User: The target is a helix-turn-helix domain-containing protein from Alphaproteobacteria.

Target sequence: MDGAVARAVKLINDGALDAESVVSLAMRLGISSRHLARLFERYVGATPRQLAKTLRVQRAKRLLDAGGRTMTDIAFQAGFGSLRRFNAAFAEFYGRAPSSLRAKKNRG

Starting nanobody, numbered sequentially: EVQLVESGGGQVETGGSLRLSCQASGSIRSIGRMAWFRQRPGKEREFVATIFSSDGFITYGSSVKGRFTISRDNAKSTVYLQMNSLKPEDTAVYYCYAVKNGLASWGQGTQVTVSS

Predicted structure:
């Protein structure tokens, strides 16, 4: 069963929850969504949706620091469905807008 | 680093078909997902179809489900988009997309124009 958590984390990191529900992800893993939720509570300390959001924001931060991309490109490359959702999630995590964290030289 | 090159775009009449191809090259080991997006005139990029490497799982955007089919040649890291029953609304630049280690790469896009 520890293998199911590892597979779920990899699929989430590949963007599974960008394209499908938690129920669908659990079915791909051959377990119920309730069982997946219990495994995540025990071994991850976050729900599958919370992990997906954290990973998307962390990816976005790396892209932002690297520079050379528009905010729209950052949002979609990090796995958000829209610029609005990106801005909201990023502000929730970092307490400020993505543009306020960009390095001066990368902003041009 | 993953480089993506699309081909197969062009002009086609309503009701027609096209097949897009996308070849991945460079550091292609461990690509976890390949996908197609499109940008219609005056609109933001939107999801079209995706295929996962690990289990072959496929999903489609609602506007193309039943008309488009994504497939992958695992040996060549090539993904295809078969587009049938094309409509003028399908006119767009189509982009190939790959996820490796959580980070996305994009192709430069190929134009598809569907005339009435």
């Amino acid at each position: 069963m520890d293998g199911a958590v590892a597979r779920a984390v990899k699929l989430i990191n590949d963007g599974a929850l960008d394209a499908e529900s938690v129920v669908s992800l659990a079915m791909r893993l051959g377990i119920s969504s309730r069982h997946l939720a219990r495994l995540f509570e025990r071994y991850v300390g976050a729900t599958p949706r919370q992990l997906a959001k954290t990973l998307r924001v962390q990816r976005a931060k790396r892209l932002l620091d690297a520079g050379g991309r528009t905010m729209t490109d950052i949002a979609f490359q990090a796995g958000f469905g829209s610029l609005r959702r990106f801005n909201a999630a990023f502000a929730e995590f970092y307490g400020r807008a993505p543009s306020s964290l960009r390095a001066k030289k990368n902003r041009g | 680093e993953v480089q993506l090159v699309e081909s197969g775009g062009g002009q086609v009449e309503t009701g027609g078909s096209l097949r897009l191809s996308c070849q991945a090259s460079g550091s292609i080991r461990s690509i976890g997902r390949m996908a197609w997006f499109r940008q219609r005139p005056g609109k933001e990029r939107e999801f079209v179809a995706t295929i996962f490497s690990s289990d072959g799982f496929i999903t489609y955007g609602s506007s193309v489900k039943g008309r488009f089919t994504i497939s992958r040649d695992n040996a060549k890291s090539t993904v295809y988009l078969q587009m049938n029953s094309l409509k003028p609304e399908d006119t767009a630049v189509y982009y190939c997309y790959a996820v490796k280690n959580g980070l996305a790469s994009w192709g430069q896009g190929t134009q598809v124009t569907v005339s009435s």

Expert: All structures and binding outcomes here are computed by a prediction model, not measured.

User: What does trial 1, D55N in the nanobody's CDR2, do?

Expert: Predicted affinity falls sharply. D55 forms a salt bridge with the target's R28, and with asparagine the model finds no reliable binding arrangement. The two side chains are similar in size, so the negative charge is probably what matters.

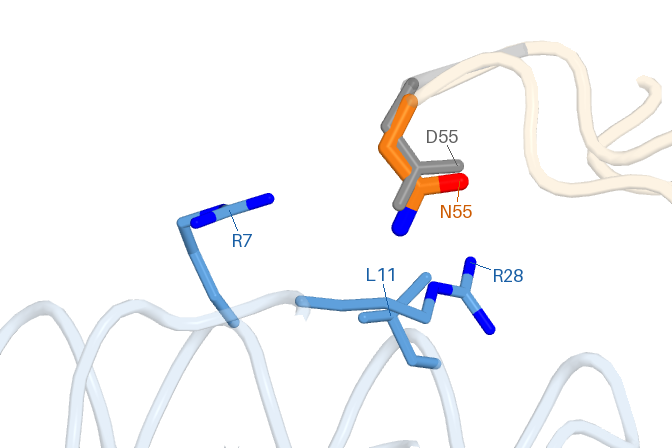
D55N laid onto the earlier design's pose near target R7, L11 and R28, with the old side chain gray, the new one orange and target residues blue. The close-ups each come from a single predicted structure, whose polar contacts are dashed; the text counts only contacts that most of the models share.

User: Trial 2 combines T59L+V99Y, in CDR2 and CDR3. How does it fare?

Expert: It badly underperforms in silico. T59 grazes the target's A19, and V99 rests against its D14. The variant cannot be placed with confidence; either larger side chain might crowd the interface.

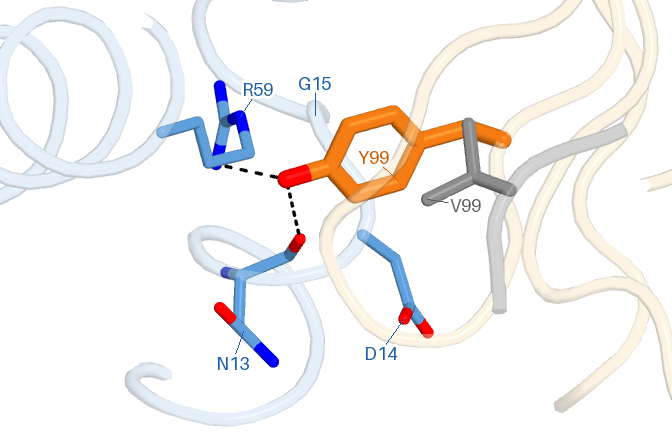
V99Y with target N13, D14, G15 and R59.

User: And trial 3, F52I+L103W, again in CDR2 and CDR3?

Expert: The pair is expected to hurt greatly. F52 lies against the target's D14, G15, A16 and R28, and L103 against its R59 and L63. No dependable pose remains. Losing a flat ring or adding a bulky one could each be responsible.

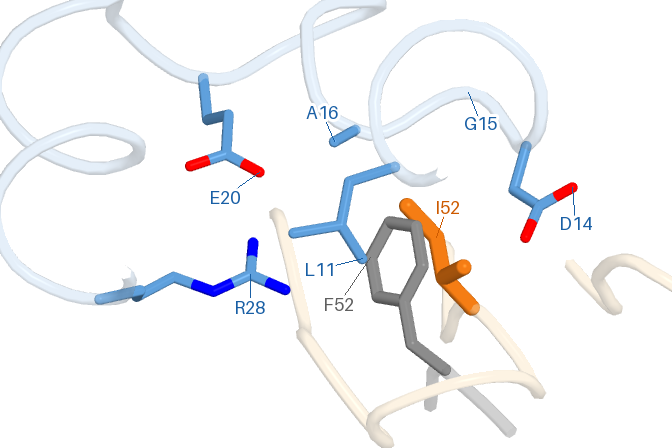
F52I with target L11, D14, G15, A16, E20 and R28.

User: What happens in trial 4, V99R+L103I, both in CDR3?

Expert: Predicted affinity increases, and this becomes the template, the design that further mutations build on. R99 keeps valine's contact with the target's D14, and adds a hydrogen bond to the N13 backbone and a salt bridge with D18. These plausibly outweigh the like charge of the target's R59 nearby. I103 covers the target's R59 and L63, as leucine does. The new contacts point to R99, but the mutations are not tested separately.

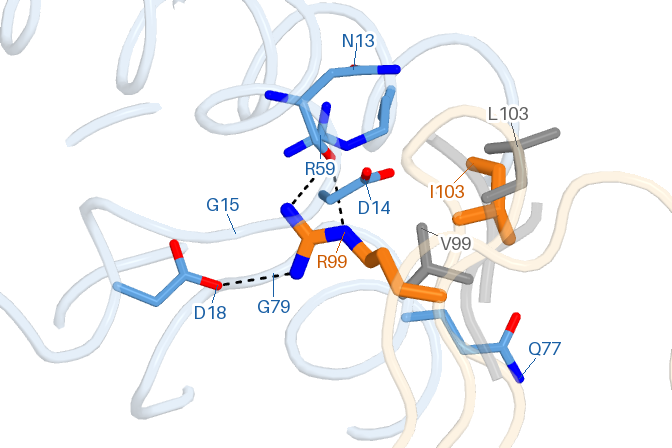
V99R+L103I with target N13, D14, G15, D18, R59, Q77 and G79.

User: Trial 5 is A104H, also in CDR3. What is the result?

Expert: It is computed to be highly unfavorable. A104 sits against the target's Q77, and their backbones share a hydrogen bond. Histidine leaves the pose uncertain, perhaps because such a close approach has little room for a ring.

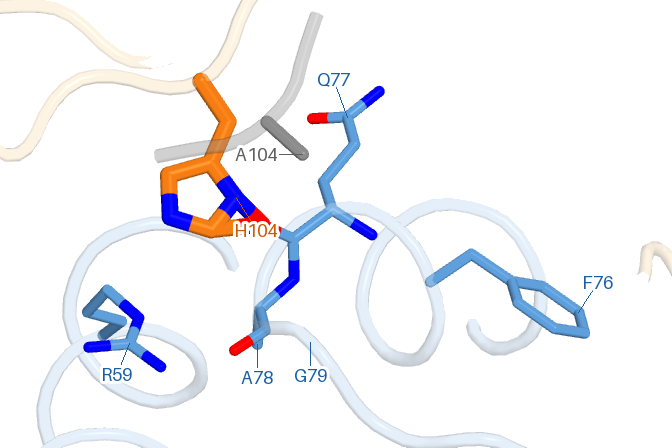
A104H with target R59, F76, Q77, A78 and G79.

User: How about F57Y+R99F, in CDR2 and CDR3, for trial 6?

Expert: Predicted affinity drops steeply, and no convincing complex emerges. In the template, F57 leans on the target's E20 and R28. Phenylalanine at 99 cannot make arginine's salt bridge to the target's D18, a likely cost, though the hydroxyl added at 57 may also contribute.

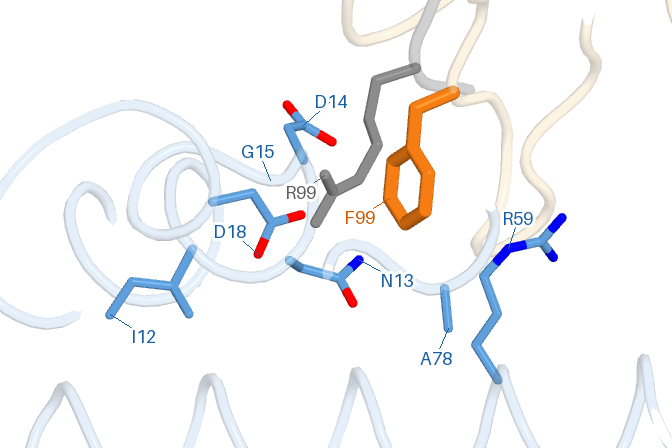
R99F with target I12, N13, D14, G15, D18, R59 and A78.

User: Trial 7 pairs R33D in CDR1 with D55F in CDR2. What follows?

Expert: A large decrease in predicted affinity. R33 hydrogen-bonds to the target's D14 backbone and pairs with its D18, while D55 pairs with its R28. The variant has no trustworthy pose. One mutation puts an acid beside acids and the other removes a complementary charge, so either could suffice.

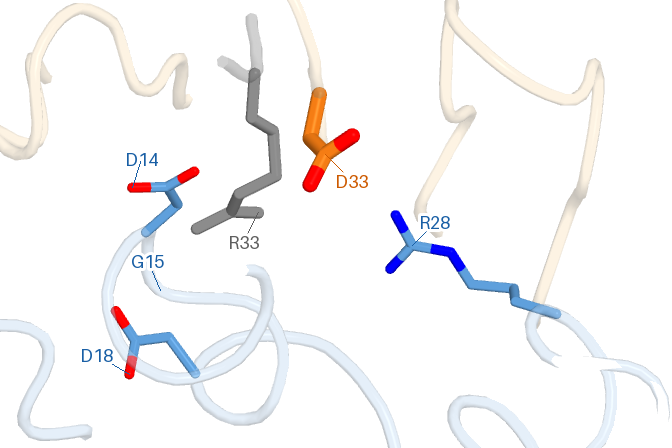
R33D with target D14, G15, D18 and R28.

User: What does R99I do by itself in trial 8?

Expert: It is expected to hurt severely. Isoleucine cannot reproduce arginine's bonds to the target's N13 and D18, and the model no longer settles on a pose. This suggests the template depends on R99, though it does not explain why the starting design tolerates the similar valine.

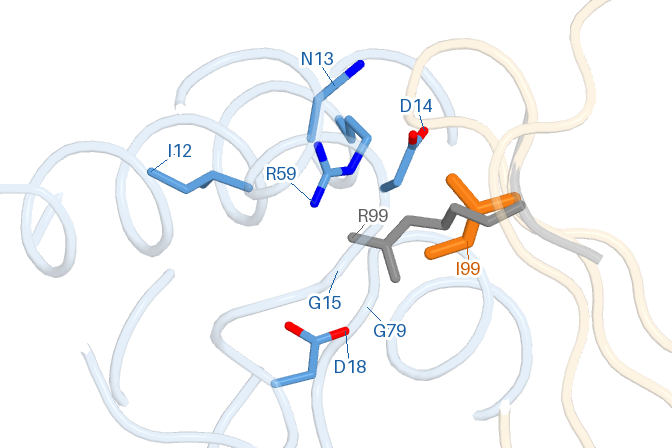
R99I laid onto the earlier design's pose near target I12, N13, D14, G15, D18, R59 and G79.

User: Trial 9 tries G32Y in CDR1. How does it compare?

Expert: It underperforms the template by a wide margin in silico. G32 only brushes the target's D14, and tyrosine yields no credible placement. The ring may not fit, or the loop may need glycine's flexibility.

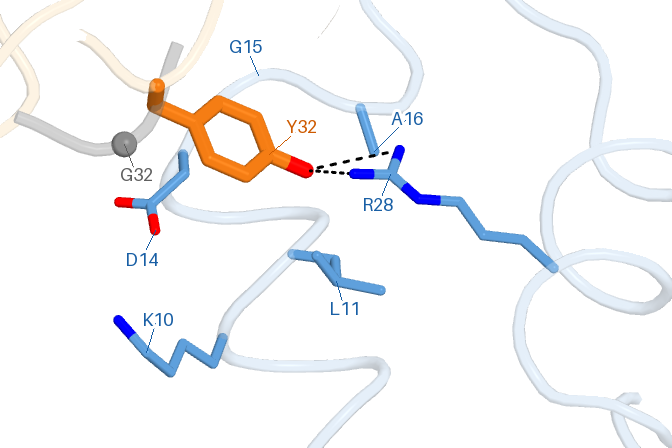
G32Y with target K10, L11, D14, G15, A16 and R28.

User: And T59S, in CDR2, for trial 10?

Expert: Predicted affinity rises, and the template now includes S59. Threonine makes no consistent contact here, whereas serine hydrogen-bonds to the target's E20. The nanobody's R33 also gains packing against the target's D14. Dropping the methyl group may free the hydroxyl to face the carboxylate.

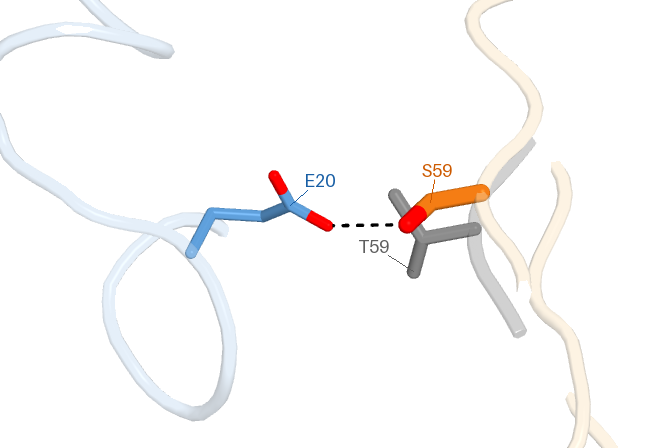
T59S with target E20.

User: Trial 11 repeats D55N on this template. What happens?

Expert: The mutation is again computed to be strongly unfavorable. The salt bridge to the target's R28 goes, and so does any reliable pose. The contacts added since trial 1 apparently cannot replace that charge pair.

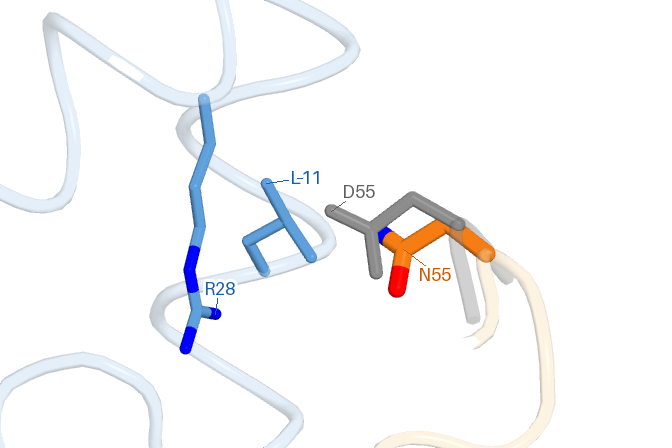
D55N with target L11 and R28.

User: What about its neighbor in trial 12, S54V?

Expert: Predicted affinity decreases. Valine packs against the target's K10 and L11, which serine only skims. However, the nanobody's F52 loses its contact with L11, and S59 its hydrogen bond to the target's E20. The added bulk seems to shift CDR2, costing more than it gains.

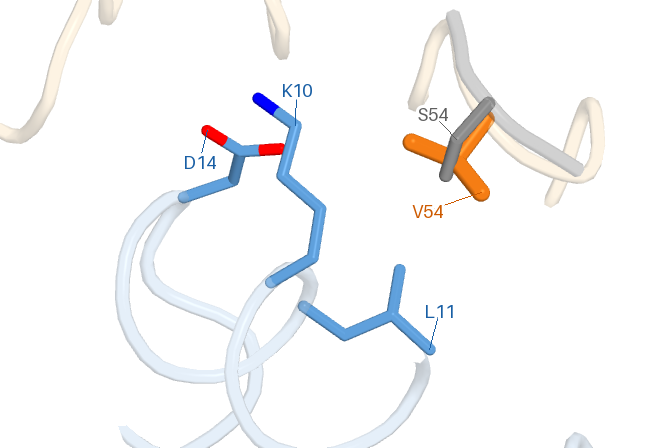
S54V with target K10, L11 and D14.

User: Trial 13 is I103N, in CDR3. How does that go?

Expert: Predicted affinity falls a long way. Isoleucine nestles against the target's R59 and L63, while asparagine hardly reaches even its R62. Elsewhere, the nanobody's R33, F52 and S59 lose their links to the target's D14 backbone, L11 and E20, respectively. Nonpolar packing at 103 may therefore steady the whole interface.

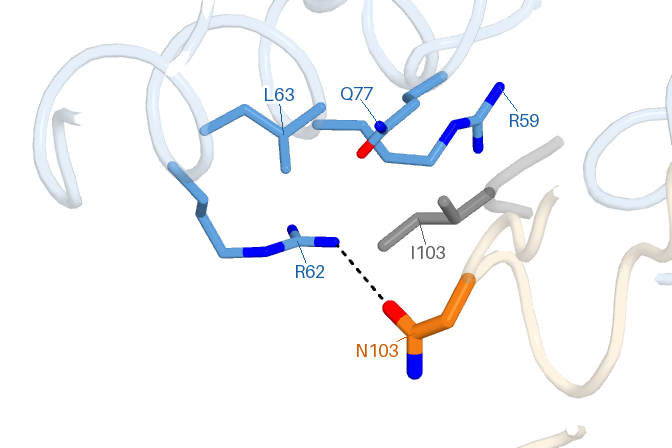
I103N with target R59, R62, L63 and Q77.

User: What comes of D55T+G102E, in CDR2 and CDR3, in trial 14?

Expert: Together they are expected to hurt considerably. D55T removes the charge facing the target's R28, and G102E adds a side chain where the nanobody's backbone hydrogen-bonds to the target's R59. The resulting pose is unreliable. Given D55N, the lost charge alone could account for this.

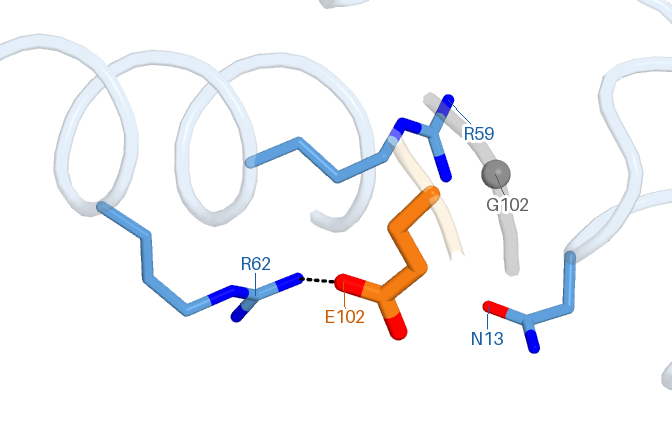
G102E with target N13, R59 and R62.

User: Trial 15 tests G102D alone. What is the prediction?

Expert: It heavily underperforms in silico, with no well-defined complex. An acid might seem a natural partner for the target's R59, but the existing hydrogen bond comes from the backbone of G102. Glycine probably permits a shape or closeness that aspartate disrupts.

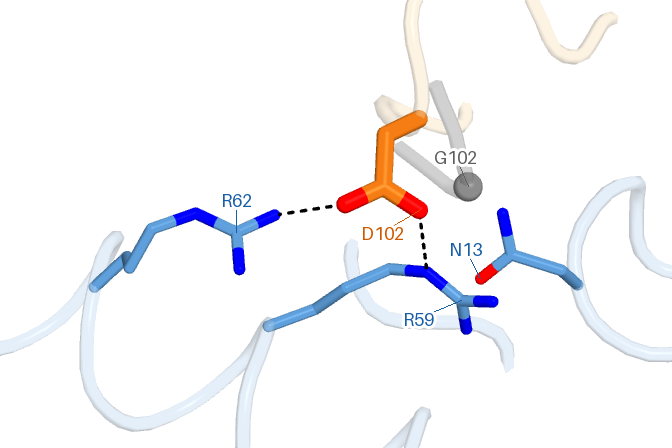
G102D with target N13, R59 and R62.

User: And I103D, one position along, in trial 16?

Expert: This is computed to be very unfavorable. Aspartate forms a salt bridge with the target's R62 but gives up the packing on its R59 and L63, and the nanobody's S59 loses its bond to the target's E20. As with asparagine, a polar group appears to be a poor substitute for hydrophobic contact here.

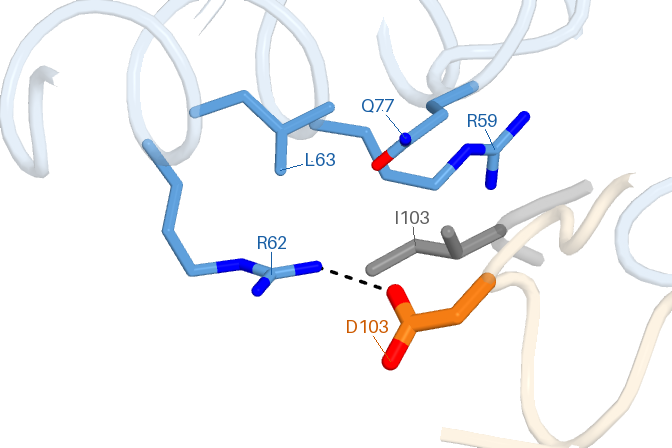
I103D with target R59, R62, L63 and Q77.

User: Trial 17 joins F57Y in CDR2 with Y97K in CDR3. How do they do?

Expert: Predicted affinity decreases greatly. Y57 keeps contact with the target's R28 and hydrogen-bonds to its S24, but leaves E20, which the nanobody's S59 now packs against. K97 forms a salt bridge with the target's D18, which tyrosine scarcely contacts. Meanwhile R33 loses its bond to the target's D14 backbone, and F52 its contact with the target's L11. The new bonds may come at the expense of the overall fit, though neither mutation can be singled out.

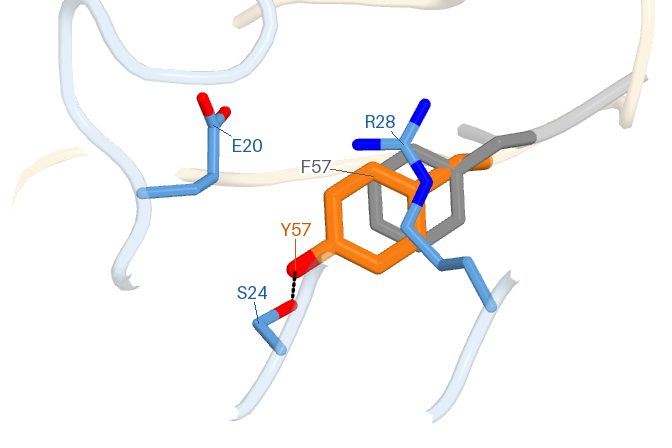
F57Y with target E20, S24 and R28.

User: What does Y97T do in trial 18?

Expert: Predicted affinity rises substantially, and T97 is carried forward. Tyrosine just grazes the target's D18, and threonine has no persistent target contact. The gains lie elsewhere: the nanobody's framework E44 forms a salt bridge with the target's R84, and S59 packs against the target's E20. Removing the large ring may let the nanobody settle better, but local contacts do not explain the gain.

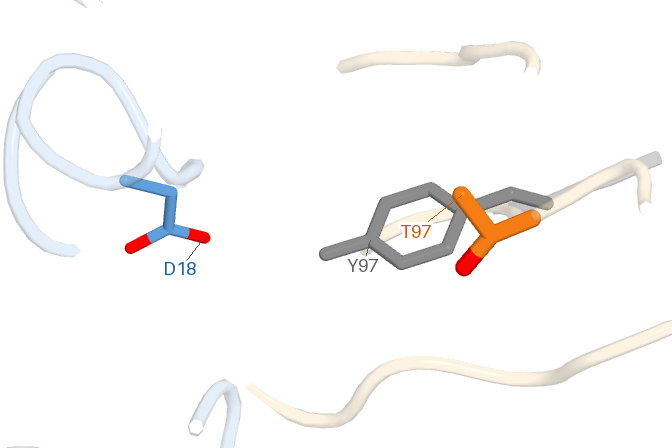
Y97T with target D18.

User: Which design is best overall, and what does this target want?

Expert: The design carrying T59S+Y97T+V99R+L103I is best. It far outperforms the start in silico and has a confidently predicted interface.

Final sequence: EVQLVESGGGQVETGGSLRLSCQASGSIRSIGRMAWFRQRPGKEREFVATIFSSDGFISYGSSVKGRFTISRDNAKSTVYLQMNSLKPEDTAVYYCTARKNGIASWGQGTQVTVSS

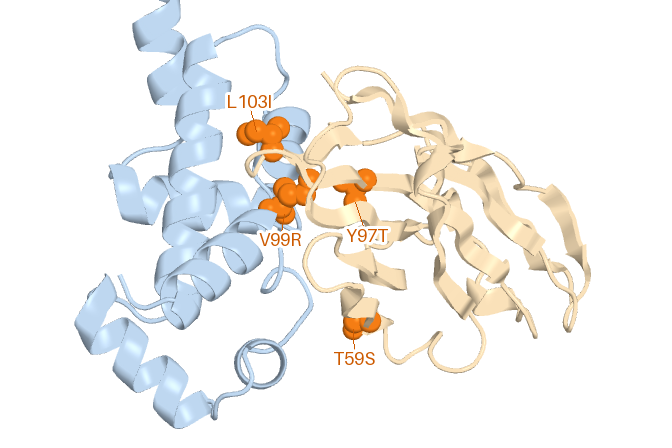
The whole final complex, with the target pale blue, the nanobody pale orange and side chains that differ from the start as orange spheres.

The predictions favor complementary charges: arginines at nanobody positions 33 and 99 facing the target's N13, D14 and D18, and aspartate at 55 facing its R28. The best design also keeps F52 over the target's L11 and D14 to A16, and F57 against its E20 and R28, though neither is mutated alone. A small hydroxyl at 59 suits the target's E20.

Position 103 does best with a branched nonpolar side chain against the target's R59 and L63, flanked by G102 and A104, whose backbones bond to the target's R59 and Q77. In the framework, R45 and W106 meet the target's F76, F47 meets its A19, and E44 its R84. At 97, threonine is favored over tyrosine.

The predictions argue against neutralizing D55, making 103 polar, replacing R99 with a hydrophobic residue, or adding bulk at 32, 54, 102 or 104. A new contact is not expected to help when it displaces those that already hold the interface together.